Scientist: The target is a DUF86 domain-containing protein, with this sequence: MRSEQERLDDILQAIIRIKQYTAKHIFERDKLTQDGILYQLLIIGEAVRSLPSDFREKYAYIPWTSIIGMRNILIHEYFAINIEIVWGVVAQKLPELSDNIKKILKQIS

The starting minibinder is: SKEKYELPMTPENKKVVDAFVNPEGYPDINQAVDEFIKQKGISDEERKKLKYLAKQLLTFYGMGASFTDEQLELLRFLLSYLSDVLNQ

Folding the sequences together gives this model.
């Protein structure tokens, strides 16, 4: 089983890749870029799901259950995804998540 | 009124969102969403689309996403309905 540090690192790397994808000039209308971002959001949800529940409860200010819910949406309703909602998450919530994950990593390292 | 809404994450709304995205302690939450959708008086095809949107609104609201005014209105009614179900 991978450690909590490894799962948190997986989250950070996925956020970095999303940031790289969104930096492309023609970005949000490009279906390939959209699918790449959605896949990285799925990776984030999987990493969160793999964290022990007691670990998630210790850091309850992060919306862990909703991030897992996002993974479930991506798996079951992929072709019905409202991409504008996703862009809001990417632009406004992933930076906050990244900062919080970095703080946790410093605490447990 | 046409004012923009904020929909802050109250403890009550958080309970609804948590019950929806992790329904182990509330197995009838999906049925409640279906009943909410049925009350709209729309075709079966449109009910399916609205159900997908409702699920996404609940999930991404839990992540703190931004929404259009129309989406916020739907989300507000949905949260109120589900809160009543959870508290009964």
């Amino acid at each position: 089983m991978r450690s909590e540090q490894e799962r948190l690192d997986d989250i950070l790397q996925a956020i970095i890749r999303i940031k790289q994808y969104t930096a492309k000039h023609i970005f949000e209308r490009d279906k390939l870029t959209q699918d790449g971002i959605l896949y990285q959001l799925l990776i984030i949800g999987e990493a969160v799901r793999s964290l022990p529940s007691d670990f998630r409860e210790k850091y309850a200010y992060i919306p862990w259950t909703s991030i897992i819910g996002m993974r479930n949406i991506l798996i079951h309703e992929y072709f019905a995804i409202n991409i504008e909602i996703v862009w809001g998450v990417v632009a406004q919530k992933l930076p906050e998540l990244s900062d919080n994950i970095k703080k946790i990593l410093k605490q447990i390292s | 009124s046409k004012e923009k809404y904020e929909l802050p994450m109250t403890p009550e709304n958080k309970k609804v969102v948590d019950a929806f995205v992790n329904p182990e302690g509330y197995p009838d939450i999906n049925q409640a969403v279906d009943e909410f959708i049925k009350q709209k008086g729309i075709s079966d095809e449109e009910r399916k689309k609205l159900k997908y949107l409702a699920k996404q609104l609940l999930t991404f609201y839990g992540m703190g996403a931004s929404f259009t005014d129309e989406q916020l209105e739907l989300l507000r009614f949905l949260l109120s309905y589900l809160s009543d179900v959870l508290n009964q």

Colleague: All structures and effects here come from computation rather than experiment.

Scientist: What does Phe67Arg do? This binder loop residue rests against the target's Ile85.

Colleague: It is predicted to diminish binding sharply, and no reliable pose emerges. A charged side chain is probably a poor partner for isoleucine.

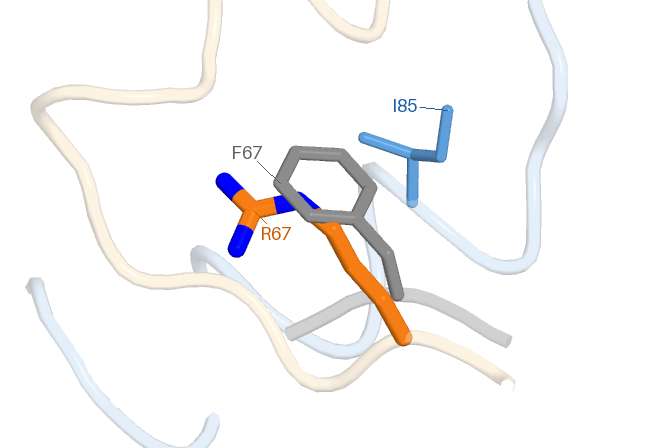
Phe67Arg beside the target's Ile85, with the old side chain gray, the new one orange and target residues blue. Only one of the repeated predictions is pictured each time, with dashes for its possible hydrogen bonds; the description keeps to bonds found in a majority of the models.

Scientist: And Phe60Asn, in the binder's third helix? Phe60 contacts the target's Met70, Ile85 and Val89.

Colleague: Computed binding goes down steeply, leaving the complex uncertain. Small, polar asparagine likely cannot cover that hydrophobic patch.

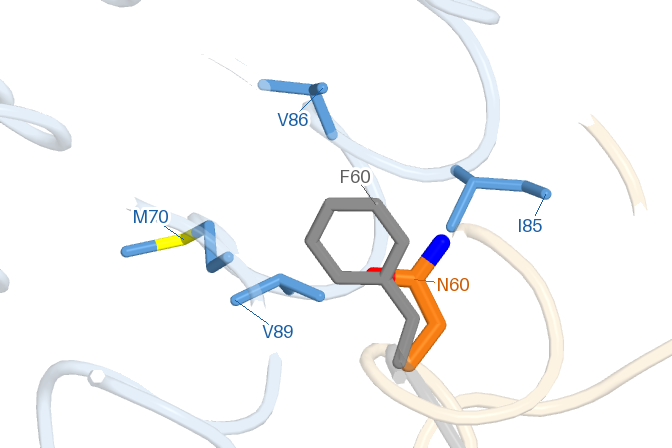
Phe60Asn with the target's Met70, Ile85, Val86 and Val89.

Scientist: What about Phe67Trp, putting a different aromatic against the target's Ile85?

Colleague: The predicted effect is strongly negative, with no dependable pose. Since arginine also fares badly, this spot seems to need phenylalanine's size and shape as well as its hydrophobicity.

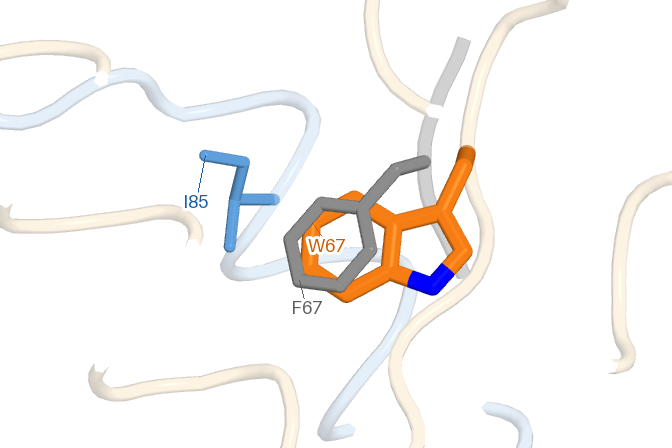
Phe67Trp next to the target's Ile85.

Scientist: Take Gln56Arg/Gly62Asp, both in the third helix. Gln56 lies against the target's Ile73 and Ile81 and hydrogen-bonds to the backbone of Ala80 and Asn82. Gly62 grazes the target's Pro63 and Ser66.

Colleague: This mutant underperforms badly in silico and cannot be placed with confidence. Arginine may disrupt the hydrogen bonds, or aspartate may crowd the target, but their effects can't be separated.

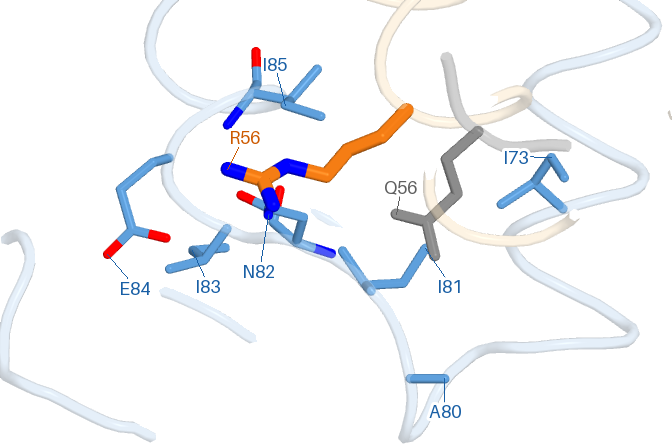
Gln56Arg laid onto the earlier design's pose, with the target's Ile73 and Ala80 through Ile85.

Scientist: How does Gln56Ile do alone, given the two target isoleucines that glutamine touches?

Colleague: Computed binding falls a long way, and the pose is unresolved. Isoleucine can't make glutamine's side-chain hydrogen bonds, and its branched shape may fit the helix poorly.

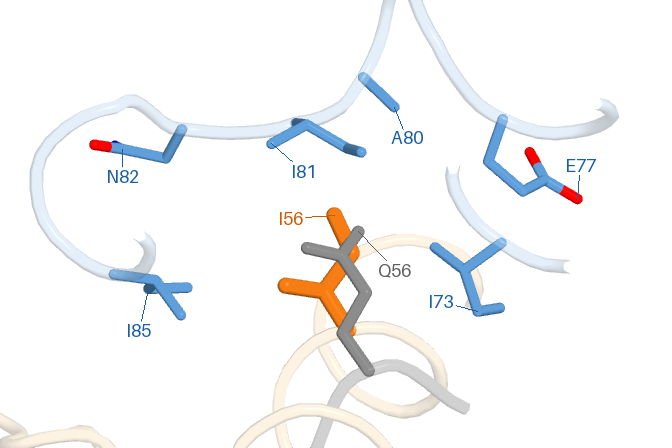
Gln56Ile near the target's Ile73, Ala80, Ile81 and Asn82.

Scientist: And Gln56Tyr, amid the same contacts?

Colleague: It is predicted to diminish binding greatly, again without a trustworthy pose. Tyrosine can hydrogen-bond, but its rigid ring probably can't put the hydroxyl where the amide sat.

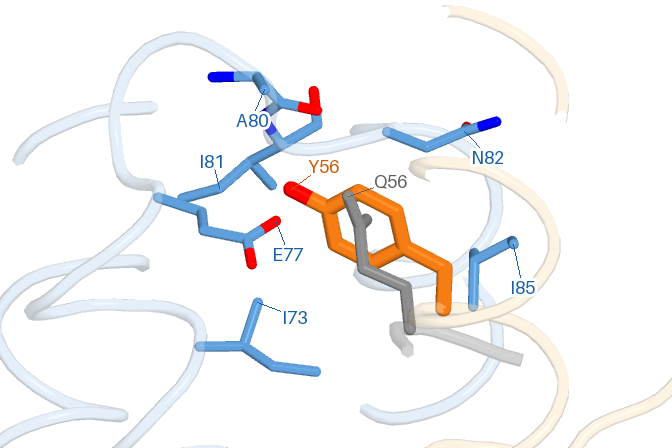
Gln56Tyr near the target's Ile73, Ala80, Ile81 and Asn82.

Scientist: Consider Asp18Ser/Gln56Leu. Asp18, in the binder's first helix, just brushes the target's Thr65, while Gln56 makes the contacts already described.

Colleague: The predicted effect is negative, so the starting design remains the running best. Ser18 has no lasting contact. Leu56 still meets Ile73 and Ile81 but loses the hydrogen bonds. The binder's Tyr52 gains those isoleucines and Thr59 a backbone hydrogen bond to the target's Ser66, while Val21 leaves the target's Thr65 and Lys55 loses its salt bridge to Glu77. Losing the amide would fit every mutant at position 56, though Asp18Ser may contribute.

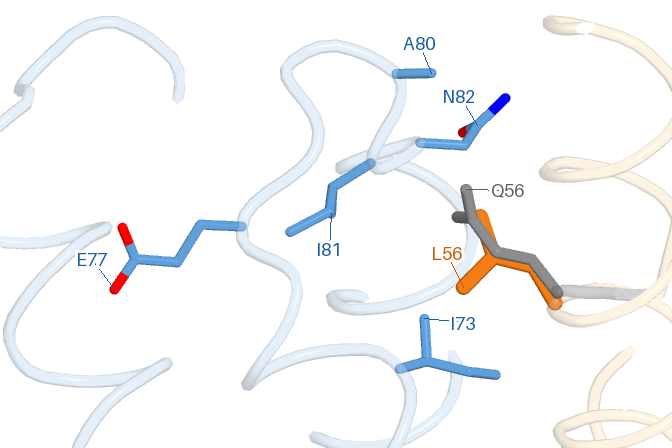
Gln56Leu with the target's Ile73, Glu77, Ala80, Ile81 and Asn82.

Scientist: What happens with Lys55Glu? In the running best, that third-helix lysine forms the salt bridge with the target's Glu77.

Colleague: Computed binding goes up, and this becomes the running best. Glu55 sits near Glu77, where like charges should repel, so the contacts don't explain the gain.

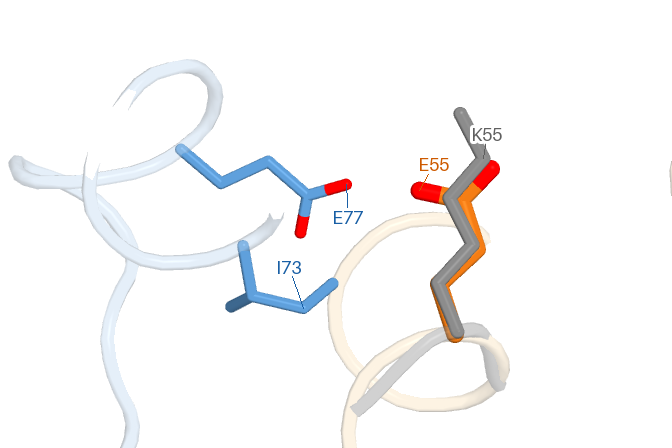
Lys55Glu with the target's Ile73 and Glu77.

Scientist: With Glu55 in place, how does Tyr52Trp fare? Tyr52, on the same helix, leans on the target's Glu77 and Ala80.

Colleague: It underperforms by a wide margin in silico, with no convincing pose. The larger ring may not fit against that target loop.

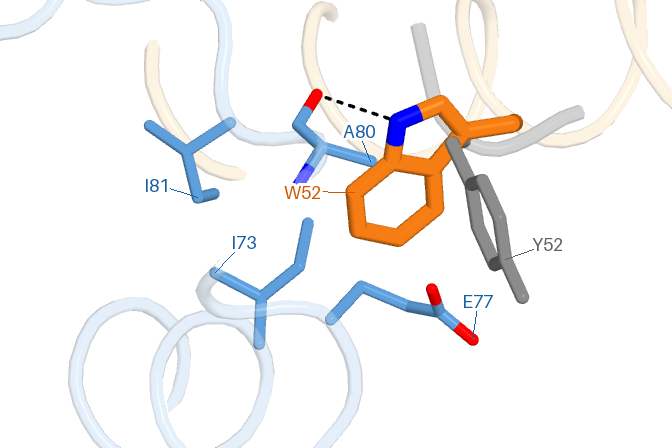
Tyr52Trp with the target's Ile73, Glu77, Ala80 and Ile81.

Scientist: And Pro23Leu? Pro23, in the binder's second helix, has no consistent contact with the target.

Colleague: It is predicted to boost binding and joins Glu55 in the running best. Leu23 makes no stable contact in this model either. The binder's Ser66 loses a hydrogen bond to the target's Gln92, and the binder's Gln71 comes off Ile85. The contacts offer no explanation, but replacing proline may let the helix settle differently.

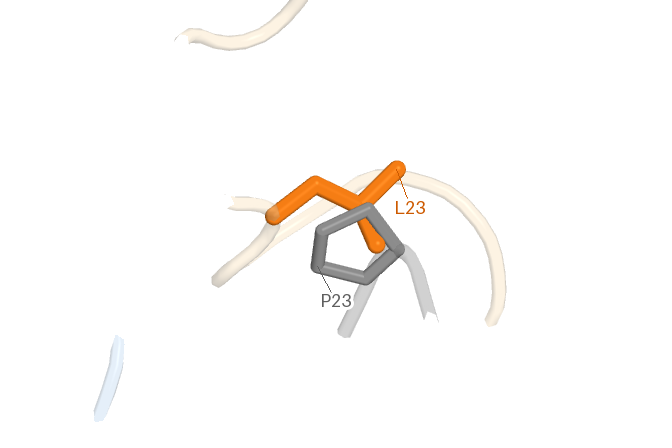
Pro23Leu, with no target residue close enough to be drawn.

Scientist: What about Gly64Leu? This binder loop glycine makes a backbone hydrogen bond to the target's Lys93.

Colleague: The predicted effect is severely negative, and the pose becomes unreliable. The loop may need a conformation that glycine allows, or there may be no room for a side chain.

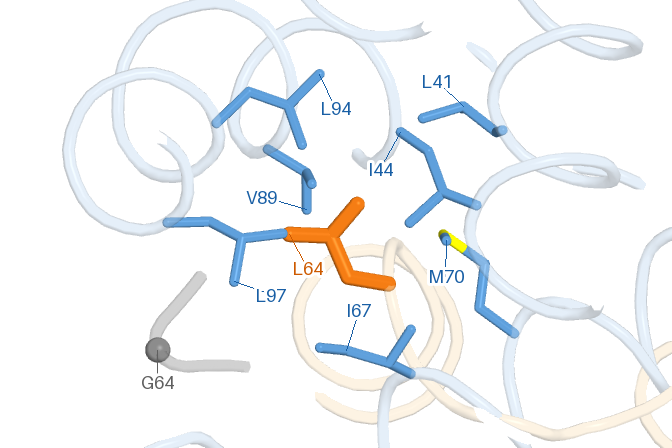
Gly64Leu laid onto the earlier design's pose, with target residues including Ile67, Met70, Val89 and Leu94.

Scientist: Then Lys4Asn, in a loop near the binder's N-terminus? Lys4 hydrogen-bonds to the backbone of the target's Glu84.

Colleague: Computed binding goes down, so Lys4 stays. Asn4 has no persistent contact, probably because it is too short to reach.

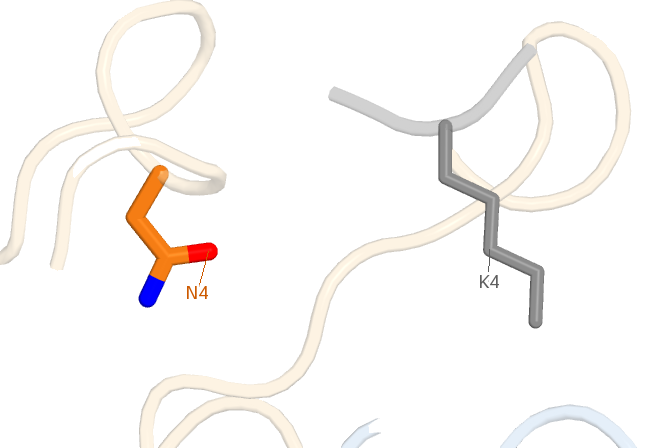
Lys4Asn with the old binder laid onto the new pose and no target residue near enough to be drawn.

Scientist: How about Tyr26Trp, in the second helix? Tyr26 only skims the target's Gly69, Asn72, Ile73 and Glu77.

Colleague: Predicted binding is essentially unchanged, and the mutation isn't kept. Trp26 finds no regular contact, although the binder's Phe60 gains the target's Val86 and Gln71 returns to Ile85. A bigger ring presumably adds little unless it reaches the surface.

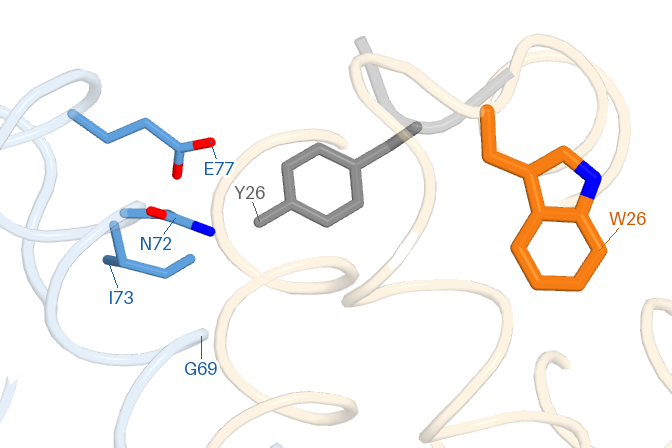
Tyr26Trp with the target's Gly69, Asn72, Ile73 and Glu77.

Scientist: What of Tyr52His/Met63Thr, both in the third helix? Tyr52 touches the target's Glu77 and Ala80, and Met63 lies on the target's Ser66, Ile67 and Met70.

Colleague: Together they are predicted to diminish binding drastically, and no credible pose remains. Both replacements are smaller and more polar, so lost packing is plausible, but neither can be blamed individually.

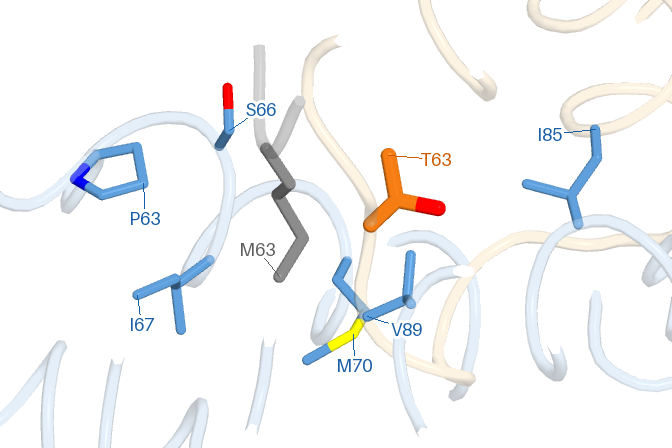
Met63Thr laid onto the earlier design's pose, with target residues including Ser66, Ile67 and Met70.

Scientist: And Tyr26Trp/Glu55Lys? Tyr26 lightly touches the target around Asn72 and Ile73, and Glu55 sits near the target's Glu77.

Colleague: This mutant outperforms the running best in silico and replaces it. Trp26 now lies against the target's Asn72, Ile73, His76 and Glu77. Lys55 contacts Glu77 and restores the salt bridge, while the binder's Phe60 gains Val86 and Met63 gains Val89. Tryptophan alone was neutral, so lysine helps in this setting, although glutamate was favored with Pro23 and Tyr26. Perhaps the salt bridge holds Glu77 where the ring can pack against it.

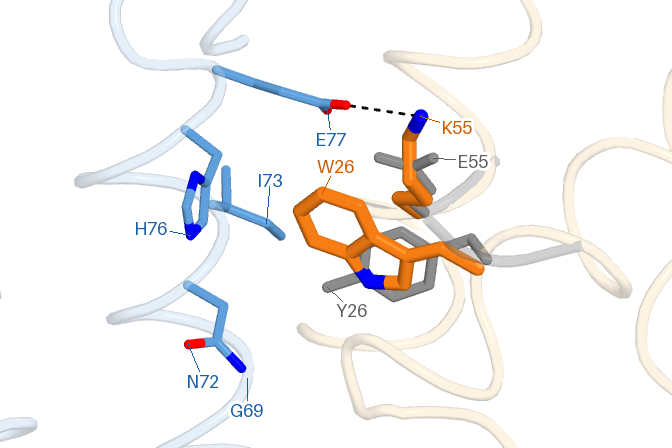
Tyr26Trp/Glu55Lys with the target's Gly69, Asn72, Ile73, His76 and Glu77.

Scientist: What does Ala65Asn do? This binder loop alanine makes glancing contact with the target's Val89 and Lys93.

Colleague: Computed binding goes down heavily. Asn65 hydrogen-bonds to the backbone of the target's Ile85, the binder's Val21 gains Gly69, and Gly62 makes a backbone hydrogen bond to the target's Ser66. However, the binder's Leu23 loses Asn72, and Trp26 loses Asn72 and Ile73. The new bond may shift the binder at the expense of packing elsewhere.

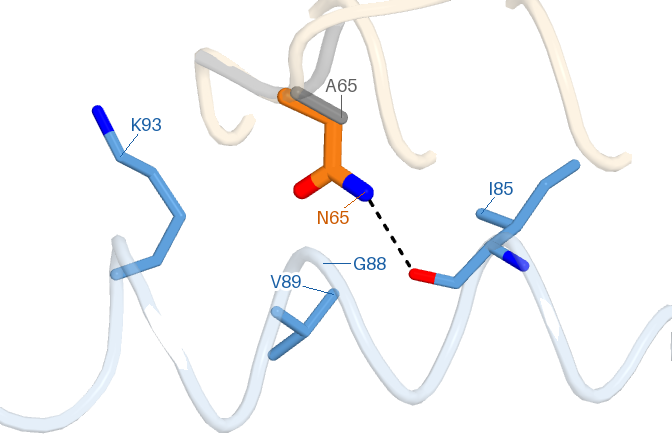
Ala65Asn with the target's Ile85, Gly88, Val89 and Lys93.

Scientist: Which design is best overall?

Colleague: The one carrying Pro23Leu/Tyr26Trp, with Lys55 restored. It far outperforms the start in silico and has a confidently modelled interface. Its sequence is: SKEKYELPMTPENKKVVDAFVNLEGWPDINQAVDEFIKQKGISDEERKKLKYLAKQLLTFYGMGASFTDEQLELLRFLLSYLSDVLNQ

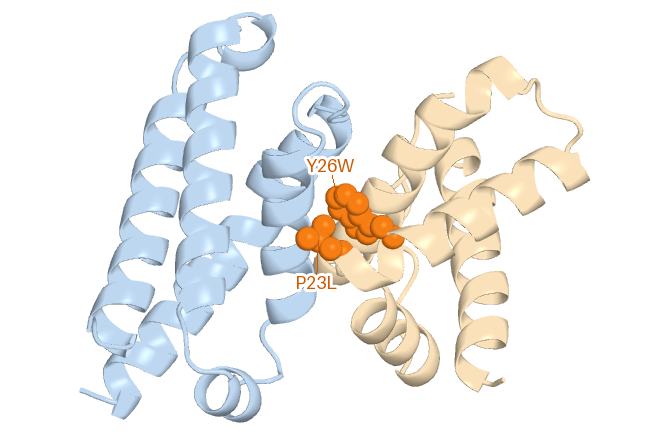
The final complex, with the target pale blue, the binder pale orange and side chains that differ from the start as orange spheres.

Scientist: So what does this target want from a binder?

Colleague: The predictions favor well-fitted hydrophobic side chains along the binder's third helix and the following loop. Phe60 covers the target's Met70, Ile85, Val86 and Val89, Met63 lies on Ser66, Ile67, Met70 and Val89, and Phe67 meets Ile85. The binder's Thr59, never varied, sits against Gly69, Met70 and Ile73.

Near the target's loop, they favor the binder's Gln56 for its hydrogen bonds to the Ala80 and Asn82 backbone, and Tyr52 against Glu77 and Ala80. On the second helix, Leu23 and Trp26 add packing around the target's Asn72 and His76, with tryptophan helping only when paired with Lys55, which bridges to Glu77.

They also favor keeping the binder's Gly64 and Ala65 small and Lys4 long. The changes they disfavor are replacing Gln56, putting asparagine at 60 or arginine at 67, and enlarging the rings at 52 or 67 to tryptophan.